Q: The target is a Mov34/MPN/PAD-1 family protein from Salinispora pacifica: MGDYAVDDVELTVDLYERLVETVLARYPTKSFGYLASPNGEMRRATDFLLFEDNVRNDDAWRHEFVSRGRYFVDHDDAGFVATPEESLRVHRHLLQSGLTEIAVFHTHRRHPGNFSDIDYDLHISRFKALWHLIISLRNPRFPQVRAFAVSPSGVGEMGVRVR

The starting design is a 91-residue minibinder: SKKKKARKELKLLLKIIKRGASLSLEDVKVGIIKILKKYGLDERYKKKKSKNKNKRFIIKLLKDPKELKAISEKQNKQLINAIEFLIKDLE

Predicted complex (target, then binder):
């Protein structure tokens, strides 16, 4: 029993439409953030929170804590990593909105919705219990969404339902 | 007061940690450091020795945050204990 059993996840129609509209409006800028649920239901997302794209925070606090090498991400997936300051702002918003993060999402600009080794390394180091949604905008007229269960033993693709 | 404001922000951070299982340990460490520095309370934790293990942990966080590695889930409890210590210590 080494590999993940594939289960489905759900996105509400309202969430899906808002998310796709948002990431298309930002195209070709990469987008990433959380999918969330008001009751912590891990397999059904009703909301999202986008990390703002300025992952390079102002230099005022970088000298104290964060090394310049903190973002180790390969170039195509670099927008997948948030600074601690932005992560804390997003988590404050989740708490204040009565939401719980249940998944991470990010977009691919030029690639299909494949979950890369770099995606895995970033996810497992930061978001262990969450699943992952990739939104490929390789063809922005027909976004491809794929969902993945991520664990220390590997990655398993899950079905995505929009309801 | 500065202590009261810092306690309020630490309580908020604690709520975030207890609700958000996916918040990284680095994010929490940065949060603690930023709250203490924002209110000038980091000076309280510059002494190098303490019998209290939570105080020693906070001293380490402030002394060399760059050496703190992303480490396993056991540190989540350690960070929670450290925040609870700070909330009480700043009463």
């Amino acid at each position: 029993m080494g590999d993940y059993a594939v289960d489905d996840v759900e996105l509400t129609v309202d969430l899906y439409e808002r998310l796709v509209e948002t990431v298309l409006a930002r195209y070709p800028t990469k987008s990433f953030g959380y999918l969330a649920s008001p009751n912590g239901e891990m397999r059904r997302a009703t909301d999202f929170l986008l990390f703002e794209d300025n992952v390079r925070n102002d230099d005022a606090w970088r000298h104290e804590f964060v090394s310049r090498g903190r973002y180790f991400v390969d170039h195509d997936d670099a927008g997948f990593v948030a600074t601690p300051e932005e992560s804390l702002r997003v988590h404050r918003h989740l708490l204040q909105s009565g939401l719980t993060e249940i998944a991470v999402f990010h977009t691919h600009r030029r690639h299909p919705g494949n979950f890369s080794d770099i995606d895995y390394d970033l996810h497992i180091s930061r978001f262990k219990a969450l699943w992952h949604l990739i939104i490929s905008l390789r063809n922005p007229r027909f976004p491809q969404v794929r969902a993945f269960a991520v664990s220390p033993s590997g990655v398993g693709e899950m079905g995505v339902r929009v309801r | 007061s500065k202590k009261k404001k810092a306690r309020k922000e630490l309580k908020l951070l604690l709520k975030i940690i207890k609700r958000g299982a996916s918040l990284s340990l680095e994010d929490v460490k940065v949060g603690i450091i930023k709250i203490l520095k924002k209110y000038g309370l980091d000076e309280r934790y510059k002494k190098k020795k303490s019998k209290n293990k939570n105080k020693r942990f906070i001293i380490k966080l402030l002394k060399d945050p760059k050496e703190l590695k992303a480490i396993s889930e056991k540190q989540n409890k350690q960070l929670i204990n450290a925040i609870e210590f700070l909330i009480k210590d700043l009463e």

Where do they meet?

A: The binder's first helix lies against target H91, R92 and L95. The following loop reaches target L88, H91 and E101, and the second helix sits by target P84, with salt bridges to E85 and R126. All structures here are computer models, and the effects on binding are predicted from them, not measured.

Q: Binder D27, in the second helix, touches target P84 and L88, hydrogen-bonds to S87 and forms the salt bridge with R126. What does D27->N do?

A: The variant ranks worse, so the starting sequence remains the working design. Asparagine keeps target P84 and S87 but loses L88 and the salt bridge. Its shape resembles aspartate's, so the missing charge is the likely cause.

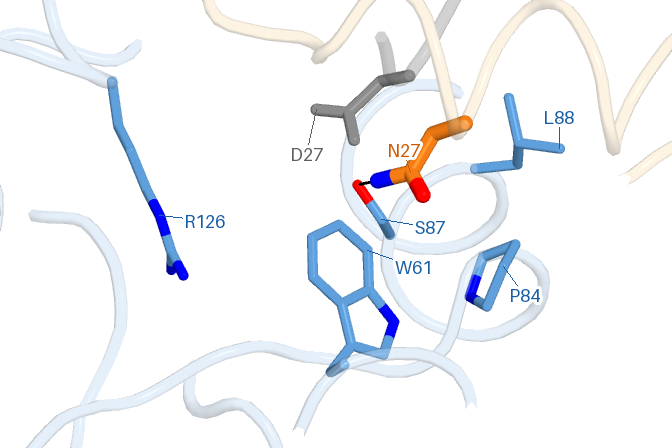
D27->N near target P84, S87 and R126, with the old side chain gray, the new one orange and target residues blue. The close-ups each come from a single predicted structure, whose polar contacts are dashed; the text goes by what most predictions agree on, which may be fewer bonds.

Q: In the first helix, binder I16 rests against target H91, R92 and L95. What about I16->D?

A: Predicted affinity is far lower, and the binder cannot be placed reliably. Despite the nearby arginine, a short, charged side chain probably makes a poor cover for this partly nonpolar patch.

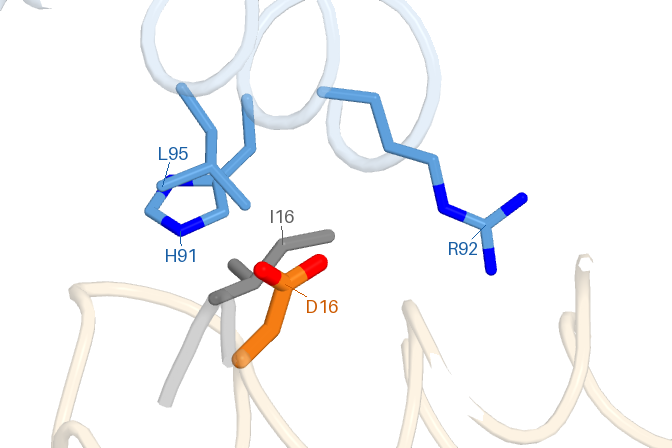
I16->D beside target H91, R92 and L95.

Q: The binder's last residue, E91, has no stable contact with the target. How does E91->S fare?

A: It ranks about the same. Serine finds no steady partner either, and the mutation is not kept.

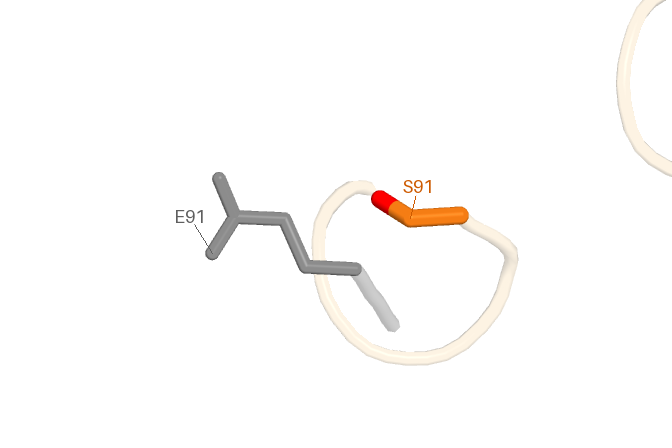
E91->S, with no target residue close enough to show.

Q: Binder R19, in the first helix, leans on target L95. What happens with R19->Y?

A: The mutation is predicted to impair binding greatly. Tyrosine makes no lasting contact, and the binder shifts, its A21 backbone gaining a hydrogen bond to target E101. A rigid ring may be unable to lie where the flexible arginine does.

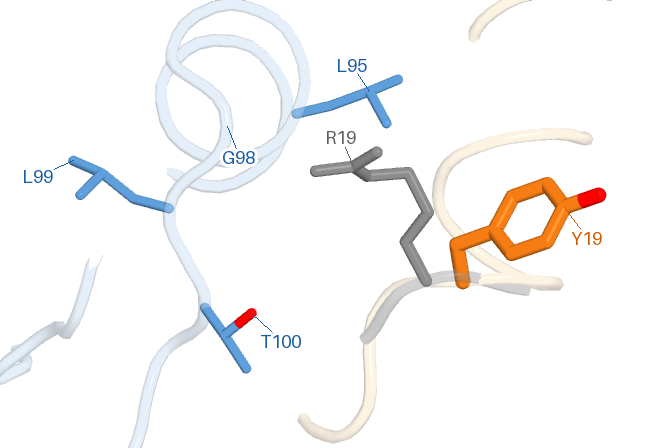
R19->Y near target L95, L99 and T100.

Q: One turn earlier, binder K15 also touches target L95. And K15->W?

A: This variant ranks far worse. No dependable arrangement of the complex emerges, so it is only a guess that tryptophan is too bulky here.

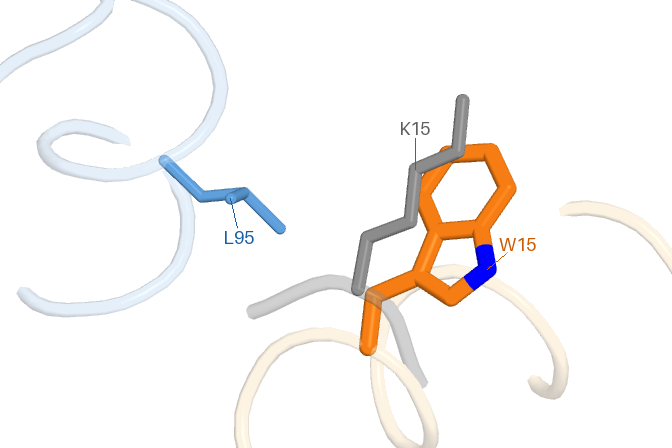
K15->W beside target L95.

Q: Binder E73, in the fifth helix, has no steady partner on the target. Does E73->N matter?

A: Predicted affinity hardly moves. Asparagine also fails to engage the target, and E73 stays.

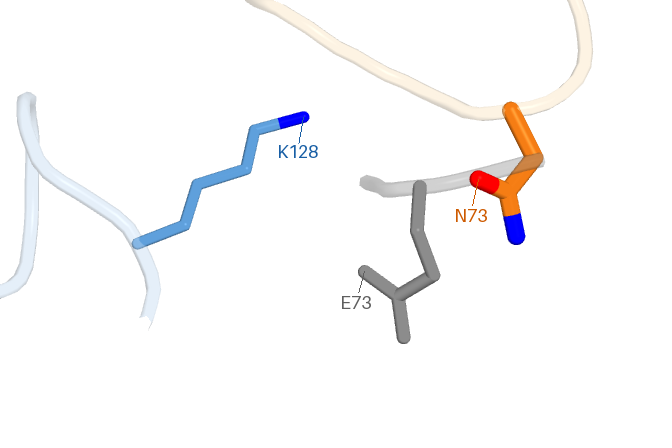
E73->N near target K128.

Q: Binder S22, in the loop after the first helix, hydrogen-bonds to target E101. What comes of S22->W?

A: Predicted affinity is much lower, and the binder's position becomes uncertain. Tryptophan removes the hydroxyl and probably crowds a spot where the loop runs close to the target.

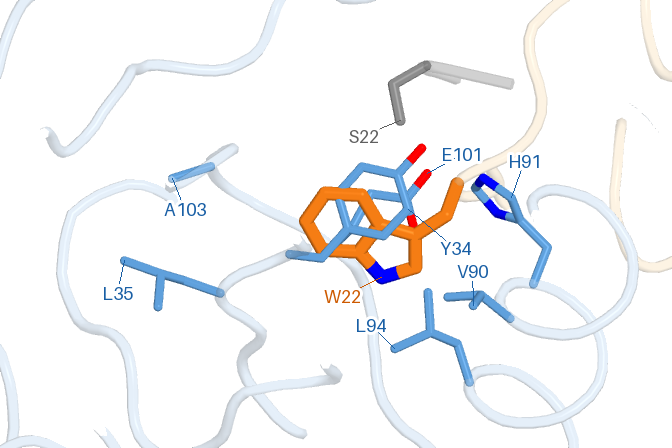
S22->W, with the variant laid onto the earlier design's pose, among target Y34, H91, L94 and E101.

Q: Binder E26, in the second helix, only grazes target F65 and P84. How about E26->Y?

A: It ranks better and becomes the working design. Tyrosine settles against target W61 and P84, whose rings plausibly suit an aromatic neighbor more than a carboxylate.

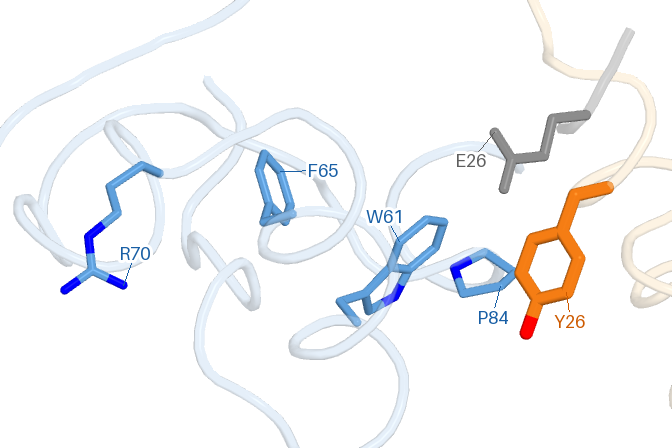
E26->Y near target W61, F65 and P84.

Q: Binder L68 sits in a later loop without a consistent target contact. What does L68->D do?

A: Predicted affinity is higher, and D68 joins Y26 in the working design. Aspartate meets target W61 and V81 and forms a salt bridge with R126. That arginine also gains a hydrogen bond with the binder's S22 backbone and a contact with binder S24. Binder K66 bonds to the backbone of target A60, while binder D27 loses its bond to target S87. The benefit may come from both loops seating more closely, as well as from the charge pair.

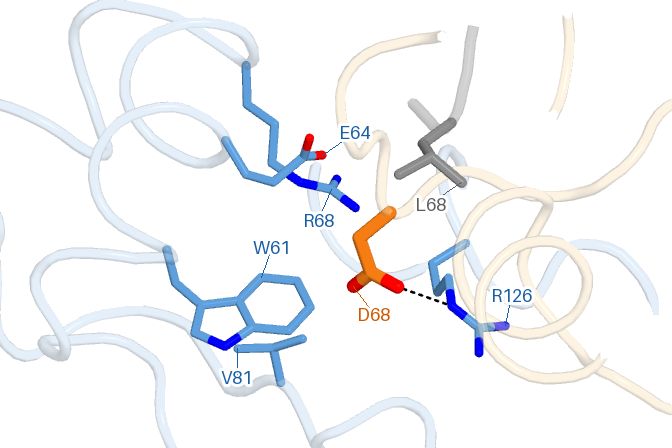
L68->D, with the old binder laid onto the new pose, near target W61, V81 and R126.

Q: Binder K2, at the start of the first helix, makes no sustained contact. And K2->N?

A: The ranking is essentially unchanged. Asparagine likewise stays out of the interface and is not adopted.

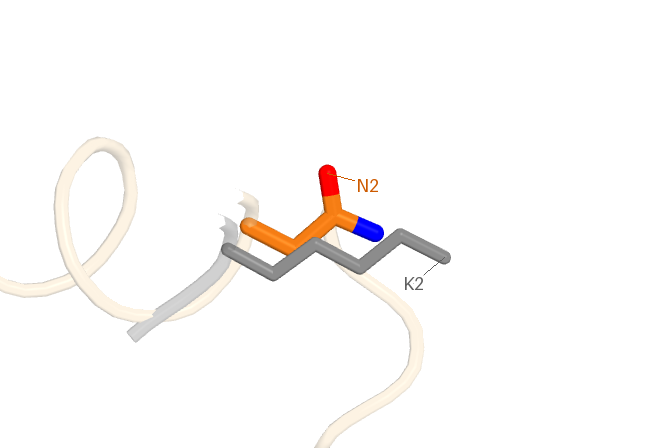
K2->N, with no target residue near enough to draw.

Q: Binder I16 now touches target H91 and R92. What about I16->F?

A: It ranks level with the working design, so isoleucine stays. Phenylalanine keeps both contacts and adds target L88 and L95. There seems to be room for a ring, though the wider contact brings no predicted gain.

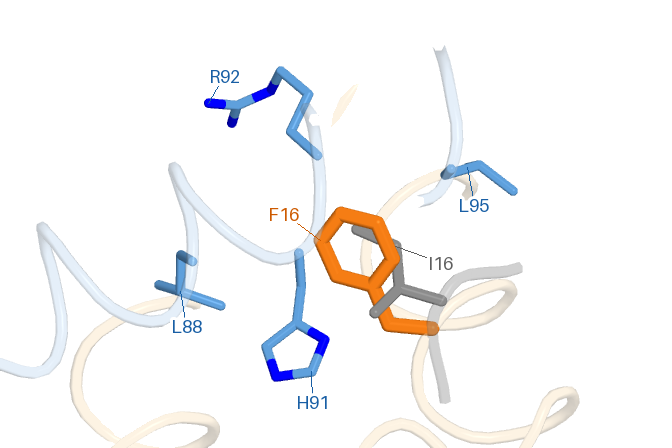
I16->F against target L88, H91, R92 and L95.

Q: Binder D27 currently touches target P84 and pairs with R126. How does D27->M turn out?

A: It is predicted to impair binding severely. Methionine lies against target P84, S87 and L88, but the salt bridge is gone. Binder D68 gains packing with target R126, while binder A21 loses target H91 and binder S22 loses hydrogen bonds to target Y34 and E101. Together with the asparagine variant, this suggests that the negative charge matters and that nonpolar contact does not replace it.

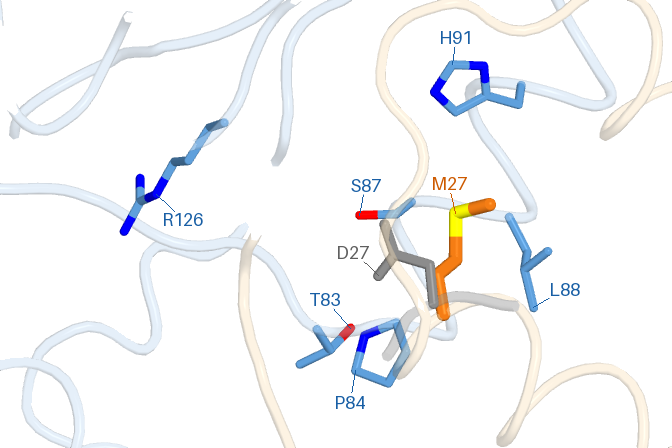
D27->M near target P84, S87, L88 and R126.

Q: Binder Y26 rests on target W61 and P84. What if Y26->F removes its hydroxyl?

A: Predicted affinity is similar, and tyrosine is retained. Phenylalanine touches target F65 and P84, while binder K66 loses its bond to target A60 and its contact with W61. The ring appears to matter more than the hydroxyl.

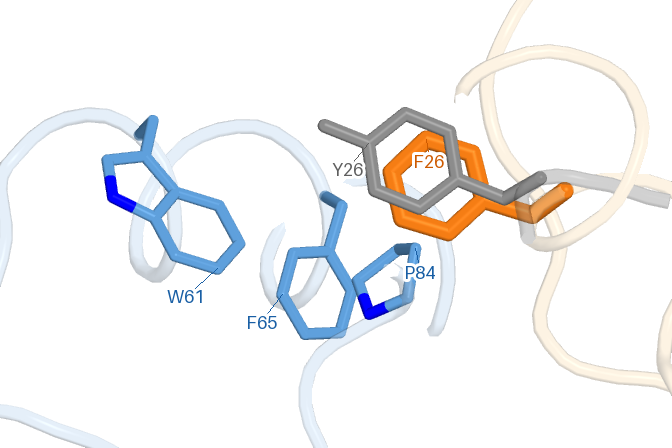
Y26->F beside target W61, F65 and P84.

Q: Binder D68 contacts target W61 and V81 and has its salt bridge to R126. What follows from D68->Y?

A: The two rank about equally, so aspartate remains. Tyrosine spreads across target W61, E64, R68, V81, L122 and R126. It hydrogen-bonds to the backbone of target F80, and its own backbone bonds to R126. Meanwhile binder S22 picks up target F127 but loses its contacts with Y34 and its backbone bond to E101. Gains and losses may cancel, and a salt bridge from this position seems dispensable.

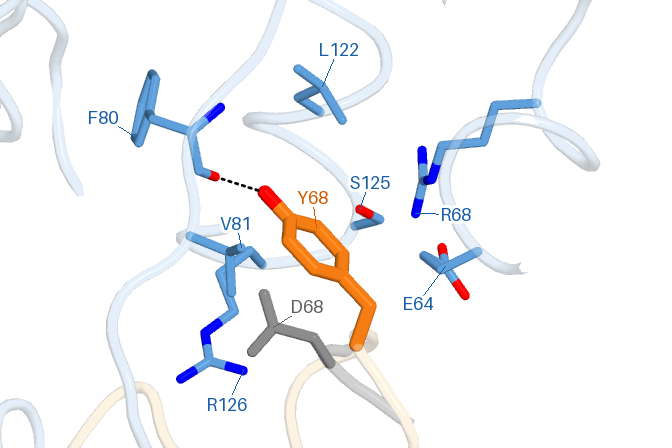
D68->Y among target E64, R68, F80, V81 and R126.

Q: Back at binder I16, next to target H91 and R92, what does I16->V do?

A: Little change in binding is predicted, and the working design stands. Valine holds both contacts and reaches target L95, which binder K15 releases. With valine and phenylalanine tolerated but aspartate not, nonpolar character probably counts for more than size.

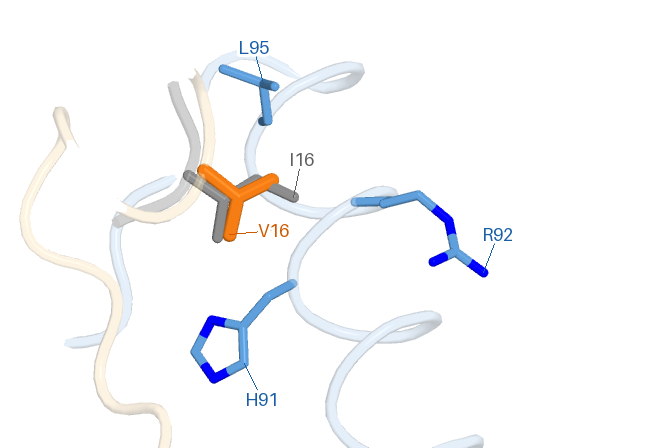
I16->V beside target H91, R92 and L95.

Q: Binder loop residue E67 just brushes target E64. How about E67->I?

A: The variant ranks much the same and is set aside. Isoleucine has no stable contact, and removing one of two nearby acids seems to matter little.

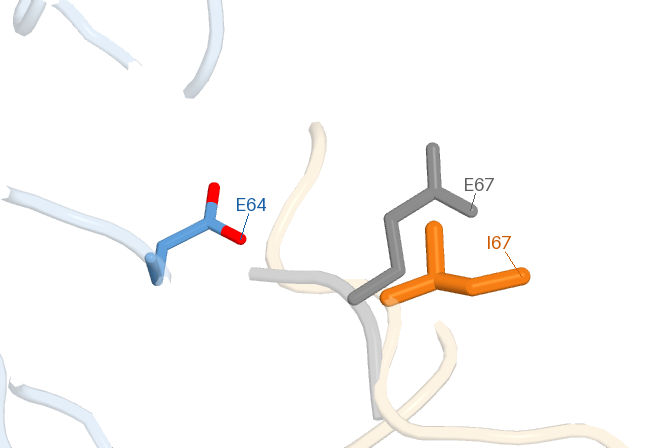
E67->I near target E64.

Q: In the same loop, binder A70 touches target R126 and K128 and shares a backbone-to-backbone hydrogen bond with S125. What happens with A70->D?

A: It ranks far worse. Aspartate keeps none of those contacts. Binder D27 regains its bond to target S87, but binder K15 loses target L95, and binder S22 loses its packing with target Y34 and its backbone bond to R126. Despite the positive charges nearby, a larger, charged side chain probably prevents the close approach that alanine allows.

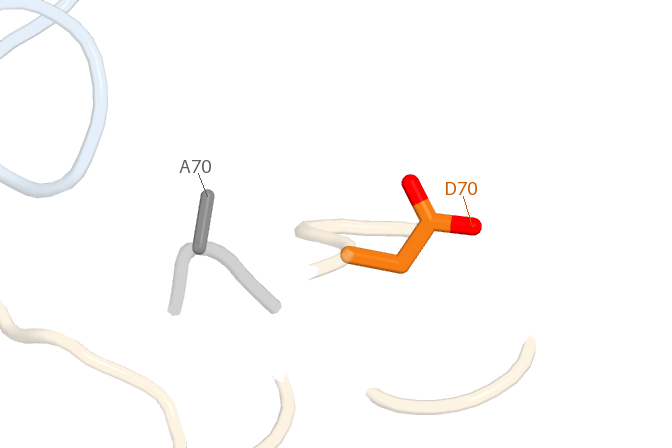
A70->D, with the old binder laid onto the new pose and no target residue close enough to show.

Q: Binder S22 now nestles against target Y34 and E101, bonding to both and to R126 through its backbone, and to E101 through its hydroxyl. And S22->N?

A: Predicted affinity is about unchanged, so serine stays. Asparagine preserves those hydrogen bonds, adds others to target H91 and the K128 backbone, and touches F127 and L130, while binder K15 loses target L95. A modest polar residue apparently fits where tryptophan does not.

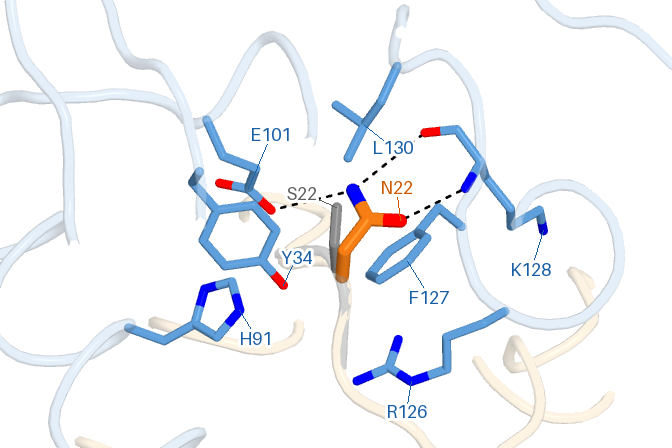
S22->N among target Y34, H91, E101, R126 and K128.

Q: Which design ranks best overall?

A: The one carrying E26->Y and L68->D, which ranks far better than the start and has a confidently modelled interface: SKKKKARKELKLLLKIIKRGASLSLYDVKVGIIKILKKYGLDERYKKKKSKNKNKRFIIKLLKDPKEDKAISEKQNKQLINAIEFLIKDLE

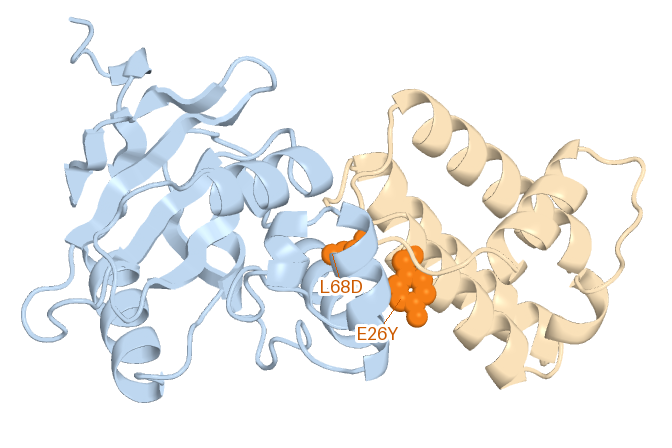
The final complex, with the target pale blue, the binder pale orange and the side chains from E26->Y and L68->D as orange spheres.

Q: What does this target want from a binder?

A: The predictions favor a nonpolar residue at binder position 16, against target H91 and R92, and an aromatic ring at binder position 26, by target P84. Target R126 is a hub, best met by aspartate at binder position 27, a compact polar residue at 22 that also bonds to target E101, and alanine at binder position 70. Binder position 68 does equally well with aspartate or tyrosine, both of which reach target W61, V81 and R126.

The predictions disfavor swapping the binder's flexible K15 and R19 for bulky aromatics, placing tryptophan at 22, removing the charge at 27, or putting aspartate at 16 or 70. Mutations at binder positions with little or no target contact, such as 2, 67, 73 and 91, change little, and extra contacts alone do not ensure higher predicted affinity.